The target is a pentapeptide repeat-containing protein from Nitrospinaceae.

Target sequence: MTVPGETQRQRAEANKSGLQKANLLGHDLRGADLEEADLSQANLRKSKLDGANLKRARLSGAALSTADLSGADLTGADLTQAELIGTRLQQARLCNATLHRATLSKADLTGADLTGADLSQVINLTCAQLASARVDKTTRLPDYIRLDWLTDTEFKCRDNKRRLDEP

Starting binder: SGFHFNDDFGDLDESEYSPELKKKLAKLKKLIERKDRKGMSFEGLKQVLLNFIDENDFEDFEILAGIQLFNELMKEHQKRLAQQ

Predicted starting complex, target first:
């Protein structure tokens, strides 16, 4: 139920425990308090989530392609199987987030904090994306990525992707 | 999969696509249809889309158009399987 004069942000915040499968395409949710929100399988393509609080939010299976999550706090969020194609994640906090089986083609991870994140089985992660982000030895990676640590903070990255589109 | 097949969030009007985008999408469509005819799995066809997006350096509008095309093709594919 909507309230007259309510912004898209205010409506999402008011309903944050019940946004599963919601159509939030292109919504302006900048700075929204969506901590622990249930956004599983929601359509968030093109949405503006800059600076949003998404700590421990459920985003499993959410469609976030071309969404802007710059500076968003996704600490501990569940992004299992999320669609993150071309998603802007610059400076996002993804500490301890689960991105297991998420799709990261063309996602911008510049300055994102991936310490402790679970990126196992992530689809189309590149060494360039990892080099632009903050990772440490607790970050779990897909098996086609190998980090050779030179120091606690510096690494060489090798990409051994198998192309699934070939017979 | 990470794509929502039963969710027609078709927000793009194909009549407004640039000639360049139409050309890219025609190539993508032919590629997906060829791989599909050769029996490629759904996960493989998804990877074809993702590789095409990367290799052709799709921008935001093009990414959304590519996803829309892929979803339409997979919906048609599932209709064919349901009729067999």
């Amino acid at each position: 139920m909507t309230v007259p004069g309510e912004t898209q942000r205010q409506r999402a915040e008011a309903n944050k425990s019940g946004l599963q499968k919601a159509n939030l395409l292109g919504h302006d949710l900048r700075g929204a308090d969506l901590e622990e929100a249930d956004l599983s399988q929601a359509n968030l393509r093109k949405s503006k989530l800059d600076g949003a609080n998404l700590k421990r939010a459920r985003l499993s299976g959410a469609a976030l392609s071309t969404a802007d999550l710059s500076g968003a706090d996704l600490t501990g969020a569940d992004l299992t199987q999320a669609e993150l194609i071309g998603t802007r994640l610059q400076q996002a906090r993804l500490c301890n987030a689960t991105l297991h089986r998420a799709t990261l083609s063309k996602a911008d991870l510049t300055g994102a904090d991936l310490t402790g994140a679970d990126l196992s089985q992530v689809i189309n992660l590149t060494c360039a994306q990892l080099a632009s982000a903050r990772v440490d030895k607790t970050t779990r990676l897909p098996d086609y990525i190998r980090l050779d640590w030179l120091t606690d903070t510096e690494f060489k990255c090798r990409d051994n992707k198998r192309r699934l589109d070939e017979p | 999969s990470g794509f929502h097949f039963n969710d027609d969030f078709g927000d793009l009007d194909e009549s407004e696509y640039s000639p360049e985008l139409k050309k890219k999408l025609a190539k993508l469509k032919k590629l997906i249809e060829r791989k599909d005819r050769k029996g490629m799995s759904f996960e493989g066809l998804k990877q074809v889309l993702l590789n095409f997006i990367d290799e052709n350096d799709f921008e935001d509008f093009e990414i959304l158009a590519g996803i829309q095309l892929f979803n339409e093709l997979m919906k048609e594919h599932q209709k064919r399987l349901a009729q067999q």

All structures and binding changes described here are predictions from a computational model, not experimental observations.

## Candidate 1

With F3->M, K46->Y, Q47->E and L64->F together, predicted binding to the target deteriorates. The binder's loop residue 3 only grazes the target either way. In helix 2, Y46 gains contact with target I85 and a hydrogen bond to target T103, while E47 gives up glutamine's hydrogen bond to target N124 for one to the target L164 backbone. In helix 3, F64 reaches target L25 but leaves target T66.

Elsewhere, binder D54 loses its hydrogen bond to target N124, and binder D57 its salt bridge to target K106. These losses may outweigh the gains, but no single substitution can be blamed. The starting binder remains the working design.

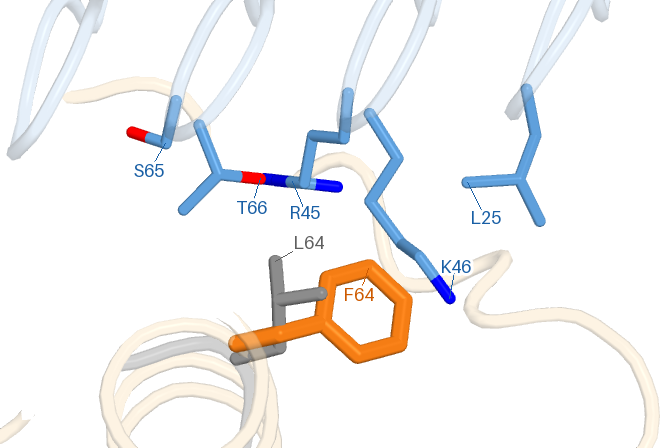
L64->F near target L25, R45, K46 and T66, with the old side chain gray, the new one orange and target residues blue. Here and below, any dashes link polar atoms that lie close in one sampled model; the text goes by what most predictions agree on, which may be fewer bonds.

## Candidate 2

The E43->D variant is predicted to engage the target more strongly. This helix 2 residue keeps its negative charge and becomes one methylene shorter. Neither version makes a lasting contact with the target here, so the contacts don't explain the gain. D43 goes into the working design.

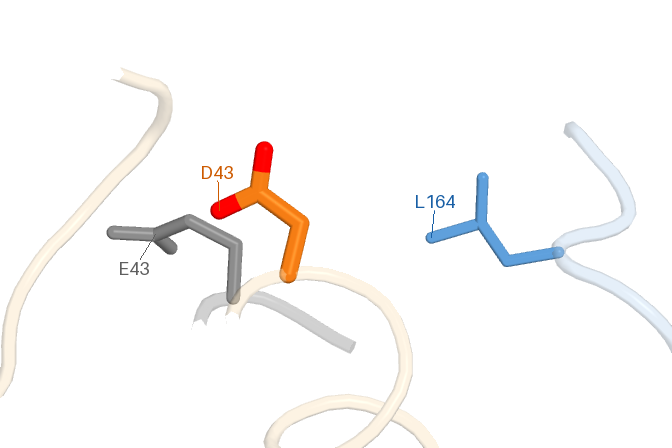
E43->D, shown with target L164.

## Candidate 3

In this model, F9->M appears to leave the binder no better or worse at binding. In the binder's N-terminal loop, F9 only brushes target N43 and R45, whereas flexible methionine settles against R45. Neighboring binder D8 adds backbone hydrogen bonds to both target residues. The extra contacts bring no clear benefit, so F9 stays.

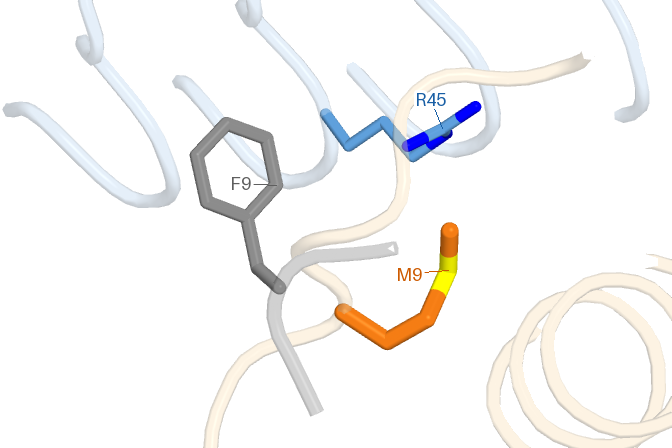
F9->M beside target R45, with the old binder overlaid on the new pose.

## Candidate 4

Make L50->A, and recognition of the target is expected to improve. Leucine in helix 2 rests against target I85 and T103. Alanine gives that up, sits against target N124 instead, and forms backbone hydrogen bonds to target S105 and N124. The binder's N-terminal loop also gains contacts, with N6 and D8 meeting target N43 and D8 hydrogen bonding to target N23.

My reading is that leucine holds the helix slightly off the surface, and a methyl group lets the backbone come close enough for polar contacts. A50 joins D43 in the working design.

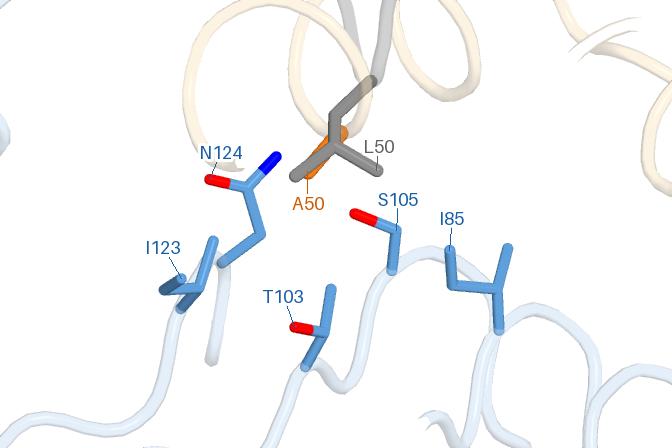
L50->A among target I85, T103, S105, I123 and N124.

## Candidate 5

Predicted affinity for the variant with Q47->S, D54->N, E55->A and L64->F drops sharply. The model cannot place this binder reliably, so only the old contacts can be described. Binder Q47 and D54 both hydrogen bond to target N124, and D54 also bonds to the target K106 backbone. Binder L64 lies against target R45, K46 and T66, while E55 has no regular partner.

Disturbing helices 2 and 3 at once may be too much, though the damage can't be apportioned. The working design is unchanged.

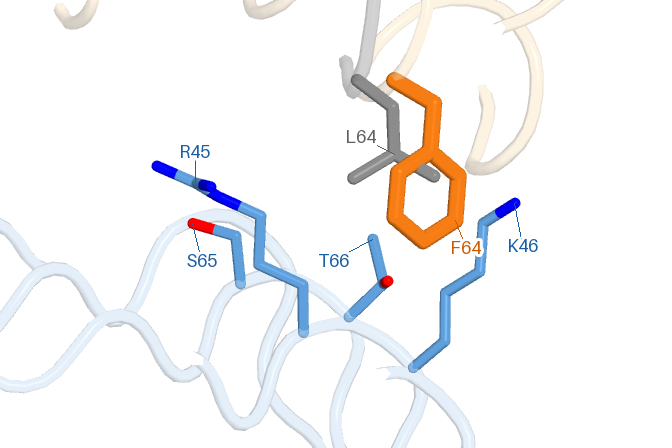
L64->F with target R45, K46, S65 and T66.

## Candidate 6

For the S15->E variant, predicted binding stays about the same. This binder loop position makes no sustained target contact as serine or glutamate, so the added charge presumably has nothing to pair with. S15 is retained.

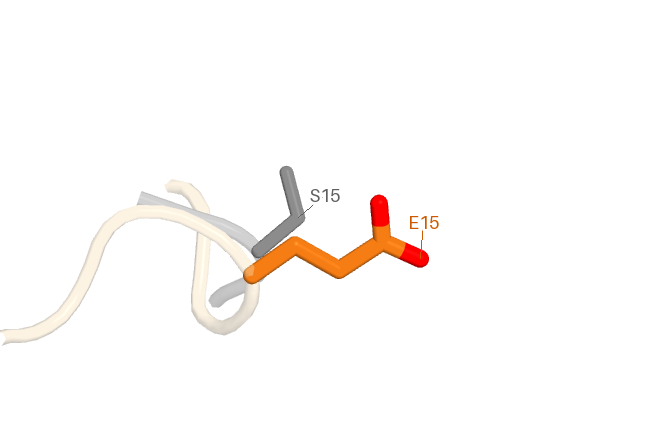
S15->E, with no target residue near enough to draw.

## Candidate 7

With L64->F alone, modelled engagement of the target wanes. As in candidate 1, the ring keeps target R45 and K46 and reaches L25, but loses T66. Binder D7 gains a salt bridge to target R45, while binder N6 lets go of target N43 and R45, and binder F58 loses its backbone hydrogen bond to target K106.

A rigid ring seems to fit this spot less well than leucine, unsettling the loops nearby. It may have contributed to the results for candidates 1 and 5. L64 stays.

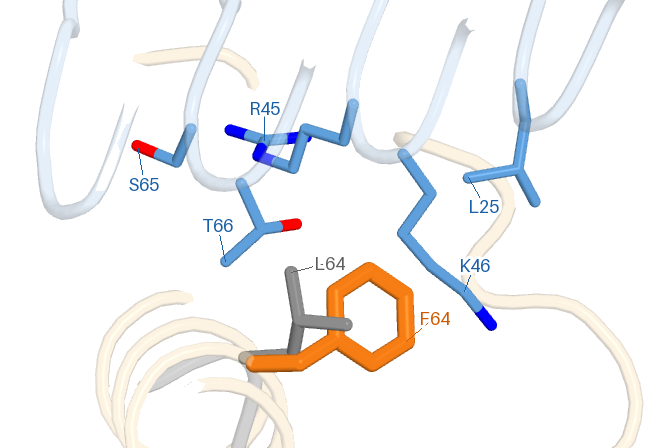
L64->F against target L25, R45, K46 and T66.

## Candidate 8

In this model, H4->F, A50->L, D60->A and L64->N together leave the binder much worse at binding. F4 loses histidine's contact with target Q41. L50 returns to target I85 and T103, giving up alanine's backbone hydrogen bonds. In helix 3, A60 still touches target T66 but cannot form aspartate's salt bridge with target R88, and N64 hydrogen bonds to target R45 and T66.

The binder shifts position, and its N6 and D8 lose hydrogen bonds. Undoing L50->A probably contributes, but the other effects can't be separated. None of these substitutions is kept.

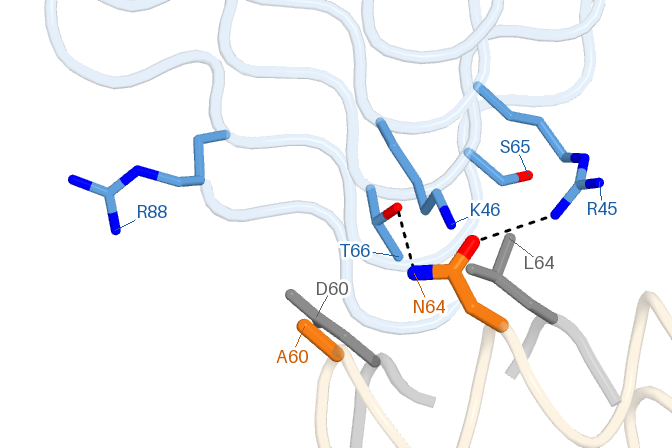
L64->N and D60->A near target R45, K46, T66 and R88.

## Candidate 9

Should F9->L be made, recognition of the target is predicted to deteriorate. Both side chains lie against target R45 in this comparison. The losses show up in binder helix 3, where I63, L64 and I67 part from target K106, R45 and E83, respectively.

Since methionine was tolerated, aromaticity is probably not the requirement. Leucine's shorter, branched shape may support the neighboring helix less well. The working design keeps F9.

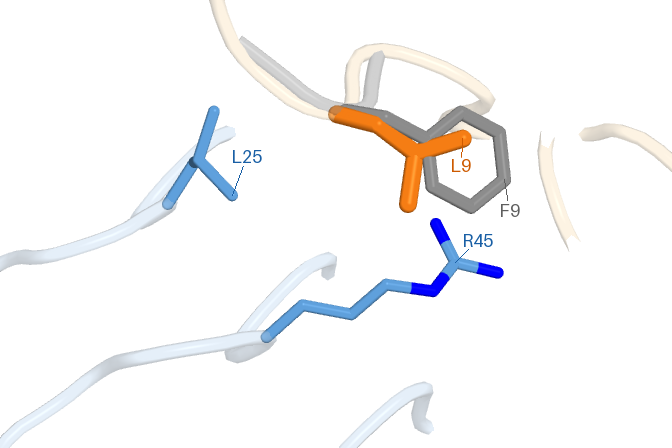
F9->L near target L25 and R45.

## Candidate 10

Predicted affinity for the G10->A, K46->E, D54->F and I63->V variant falls steeply, and no trustworthy bound arrangement emerges. In the working design, binder G10 skims target L25, binder K46 rests against target I123, and binder I63 spans target T66, I85 and K106.

Phenylalanine cannot make D54's side-chain hydrogen bonds, and valine has less reach than isoleucine. Either could matter, as could the charge reversal at 46 or the stiffer loop at 10. The whole set is dropped.

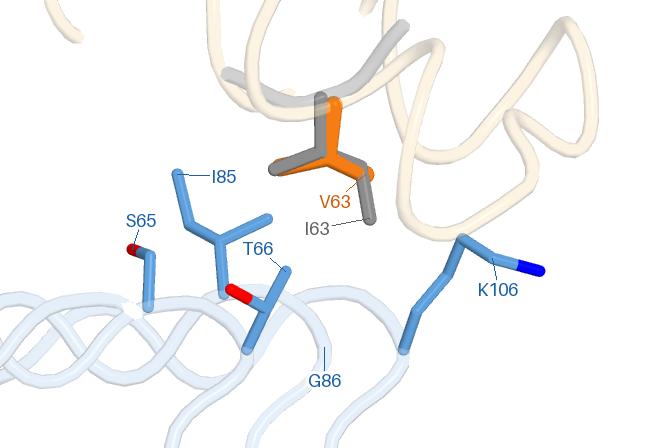
I63->V with target T66, I85, G86 and K106.

## Candidate 11

For the Q47->E variant, computed binding is essentially unchanged. Glutamate has nearly the same shape as glutamine and keeps the contacts with target I123 and L164, although the hydrogen bond to target N124 goes. That bond therefore looks dispensable in this design. Q47 stays.

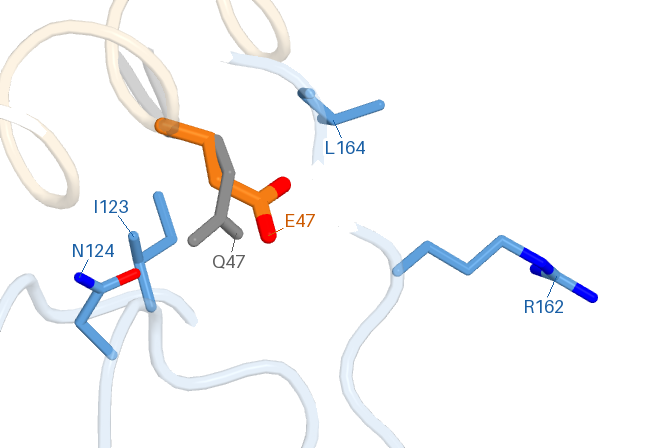
Q47->E beside target I123, N124 and L164.

## Candidate 12

Engagement by the F58->D variant is predicted to weaken greatly. In the loop between helices 2 and 3, F58 meets the target through a backbone hydrogen bond to K106, a residue that D58 only grazes. Binder D57 and I63 also lose their hold on target K106, and binder Q47 leaves target I123.

An acid near a lysine might sound helpful, but the ring probably shapes this loop from within the binder, positioning its neighbors. F58 is retained.

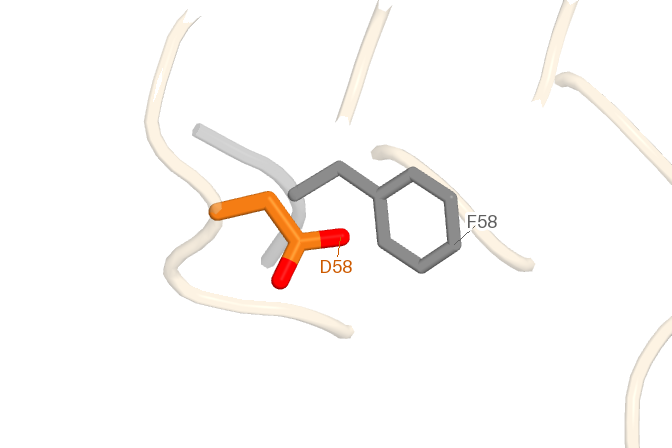
F58->D, with no target residue close enough to appear.

## Candidate 13

In this model, N51->S makes little difference to binding. The smaller serine in helix 2 preserves asparagine's hydrogen bond to target N124 and also touches target L164. A hydroxyl apparently serves as well as the amide here. The working design keeps N51.

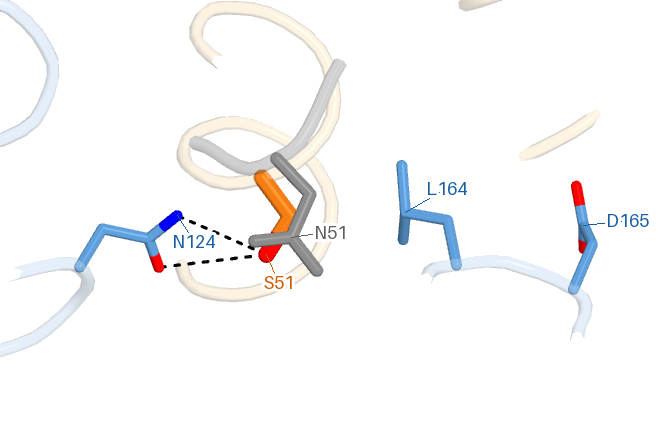
N51->S near target N124, L164 and D165.

## Candidate 14

With H4->Q, recognition of the target is expected to deteriorate. Histidine in the binder's N-terminal loop leans against target Q41, whereas glutamine finds no stable partner. Histidine's compact, polar ring may suit that surface better than a flexible amide. H4 stays.

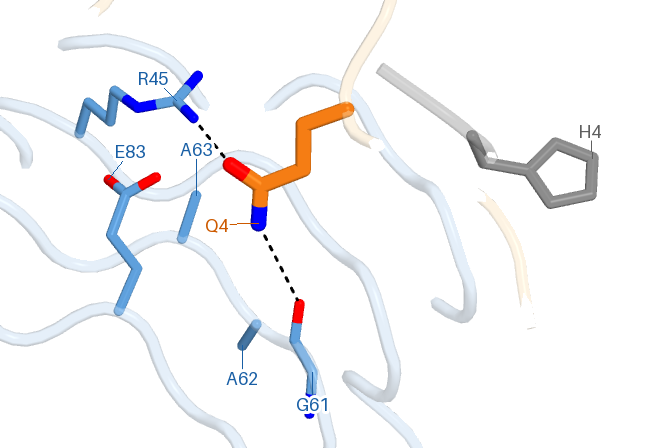
H4->Q with target R45, A63 and E83, the old binder superimposed on the new pose.

## Candidate 15

Predicted affinity for the H4->F, A50->E, I53->L and F58->Q variant goes down a long way. E50 replaces alanine's backbone bonds with broad contact across target I85, T103, S105 and I123, including hydrogen bonds to T103 and S105. However, F4 loses target Q41, L53 keeps target I85 but loses K106, and Q58 loses the backbone bond to target K106. Binder N6 and Q47 also lose hydrogen bonds.

The result fits the earlier sensitivity at positions 4, 50 and 58 without isolating any of them. The working design stands.

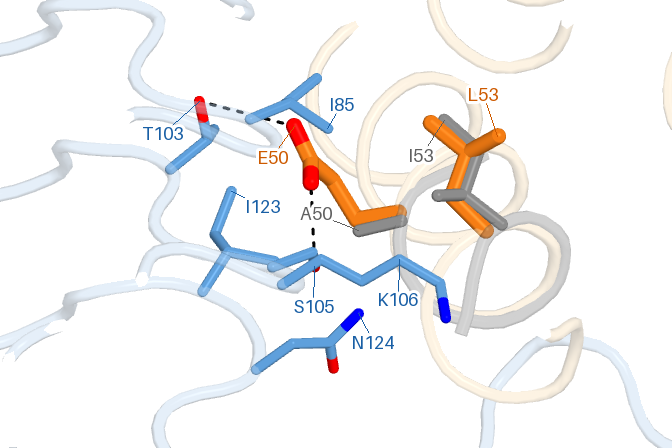
A50->E and I53->L among target I85, T103, S105, K106 and I123.

## Candidate 16

For the G44->S variant, binding probably persists unchanged in the model. Glycine in helix 2 only just reaches target L164, and serine makes no consistent contact, so there seems little to gain or lose. G44 stays.

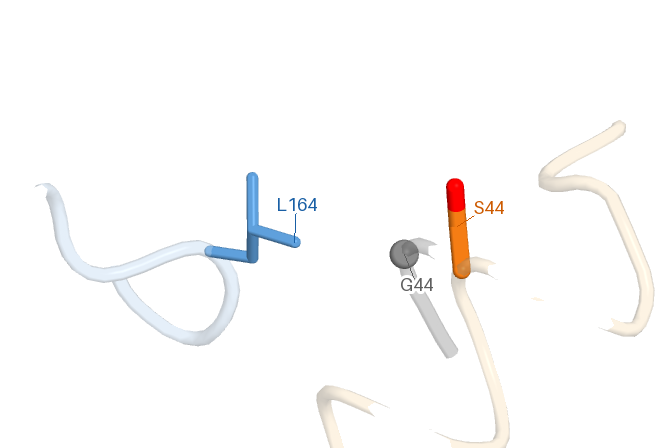
G44->S near target L164.

## Candidate 17

With F3->Y, E33->K, N51->Q and E55->D, predicted engagement of the target intensifies. Binder positions 3 and 33 have no persistent target contact before or after. The longer Q51 trades the bond to target N124 for hydrogen bonds to the backbone of target R162 and L164, and lies against L164. D55 forms a salt bridge with target R163 that E55 was not making, despite sitting near the like charge of target D165. Binder H4 adds target K21, while binder I53 loses target K106.

A better grip on the target's C-terminal tail is a plausible explanation, though no variant isolates it. All four substitutions enter the working design.

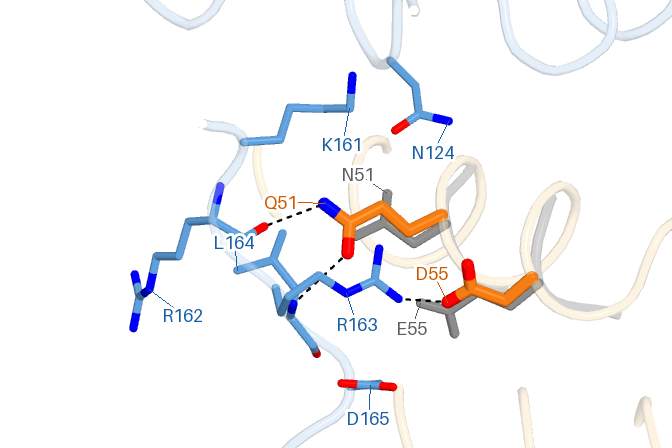
N51->Q and E55->D with target N124, R162, R163, L164 and D165.

## Candidate 18

In this model, H4->E, F9->W, D54->S and I63->M leave the binder far worse at binding. E4 loses target K21 and Q41, and W9 moves from target R45 to N43. S54 keeps the hydrogen bond to target N124 but loses target S105 and K106. M63 holds target I85 and K106 but exchanges T66 for G86. Binder N6 also lets go of target Q41, N43 and R45.

Both the N-terminal loop and helix 2 lose anchors, so the blame may be shared. The set is discarded.

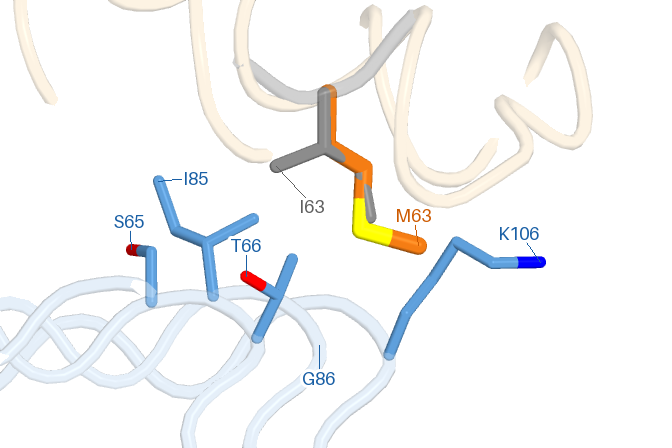
I63->M near target T66, I85, G86 and K106.

## What the predictions favor

The best design overall is candidate 17, carrying F3->Y, E33->K, E43->D, L50->A, N51->Q and E55->D. Its modelled interface is confident, and it is predicted to bind far better than the starting binder.

Final sequence: SGYHFNDDFGDLDESEYSPELKKKLAKLKKLIKRKDRKGMSFDGLKQVLAQFIDDNDFEDFEILAGIQLFNELMKEHQKRLAQQ

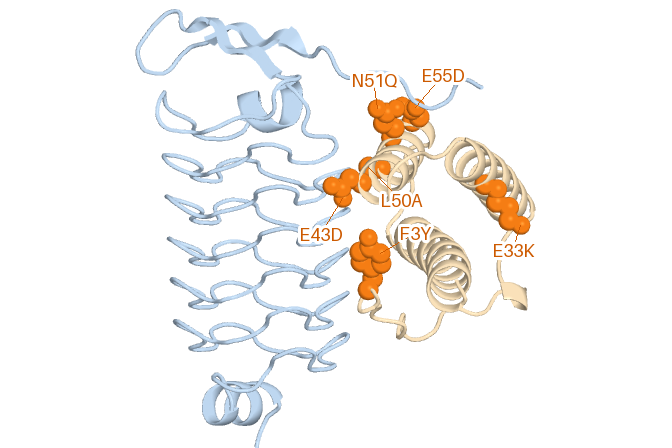
The final complex, with the target pale blue, the binder pale orange and side chains that differ from the start as orange spheres.

Along helix 2, the predictions favor a small residue at 50, where alanine brings the backbone up to target S105. Binder D54 bonds to target K106 and N124, although it was only ever changed alongside other positions. Polar side chains suit 47 and 51, with some latitude. Binder Q51 and D55 engage the target tail, and in the final model binder D43 pairs with target R101.

Binder I53, I63 and I67 provide hydrophobic cover for target I85, while binder D57 and D60 supply acids for target K106 and R88. The model prefers phenylalanine to aspartate at 58 and leucine to phenylalanine at 64. In the N-terminal loop, it favors histidine at 4 and phenylalanine or methionine at 9, with binder N6 and D8 hydrogen bonding around target N23, Q41, N43 and R45.

The substitutions to avoid, on these predictions, are leucine at 50 or 9, glutamine at 4, phenylalanine at 64 and especially aspartate at 58. Be wary too of changing several interface residues at once, since new local contacts often come with losses elsewhere.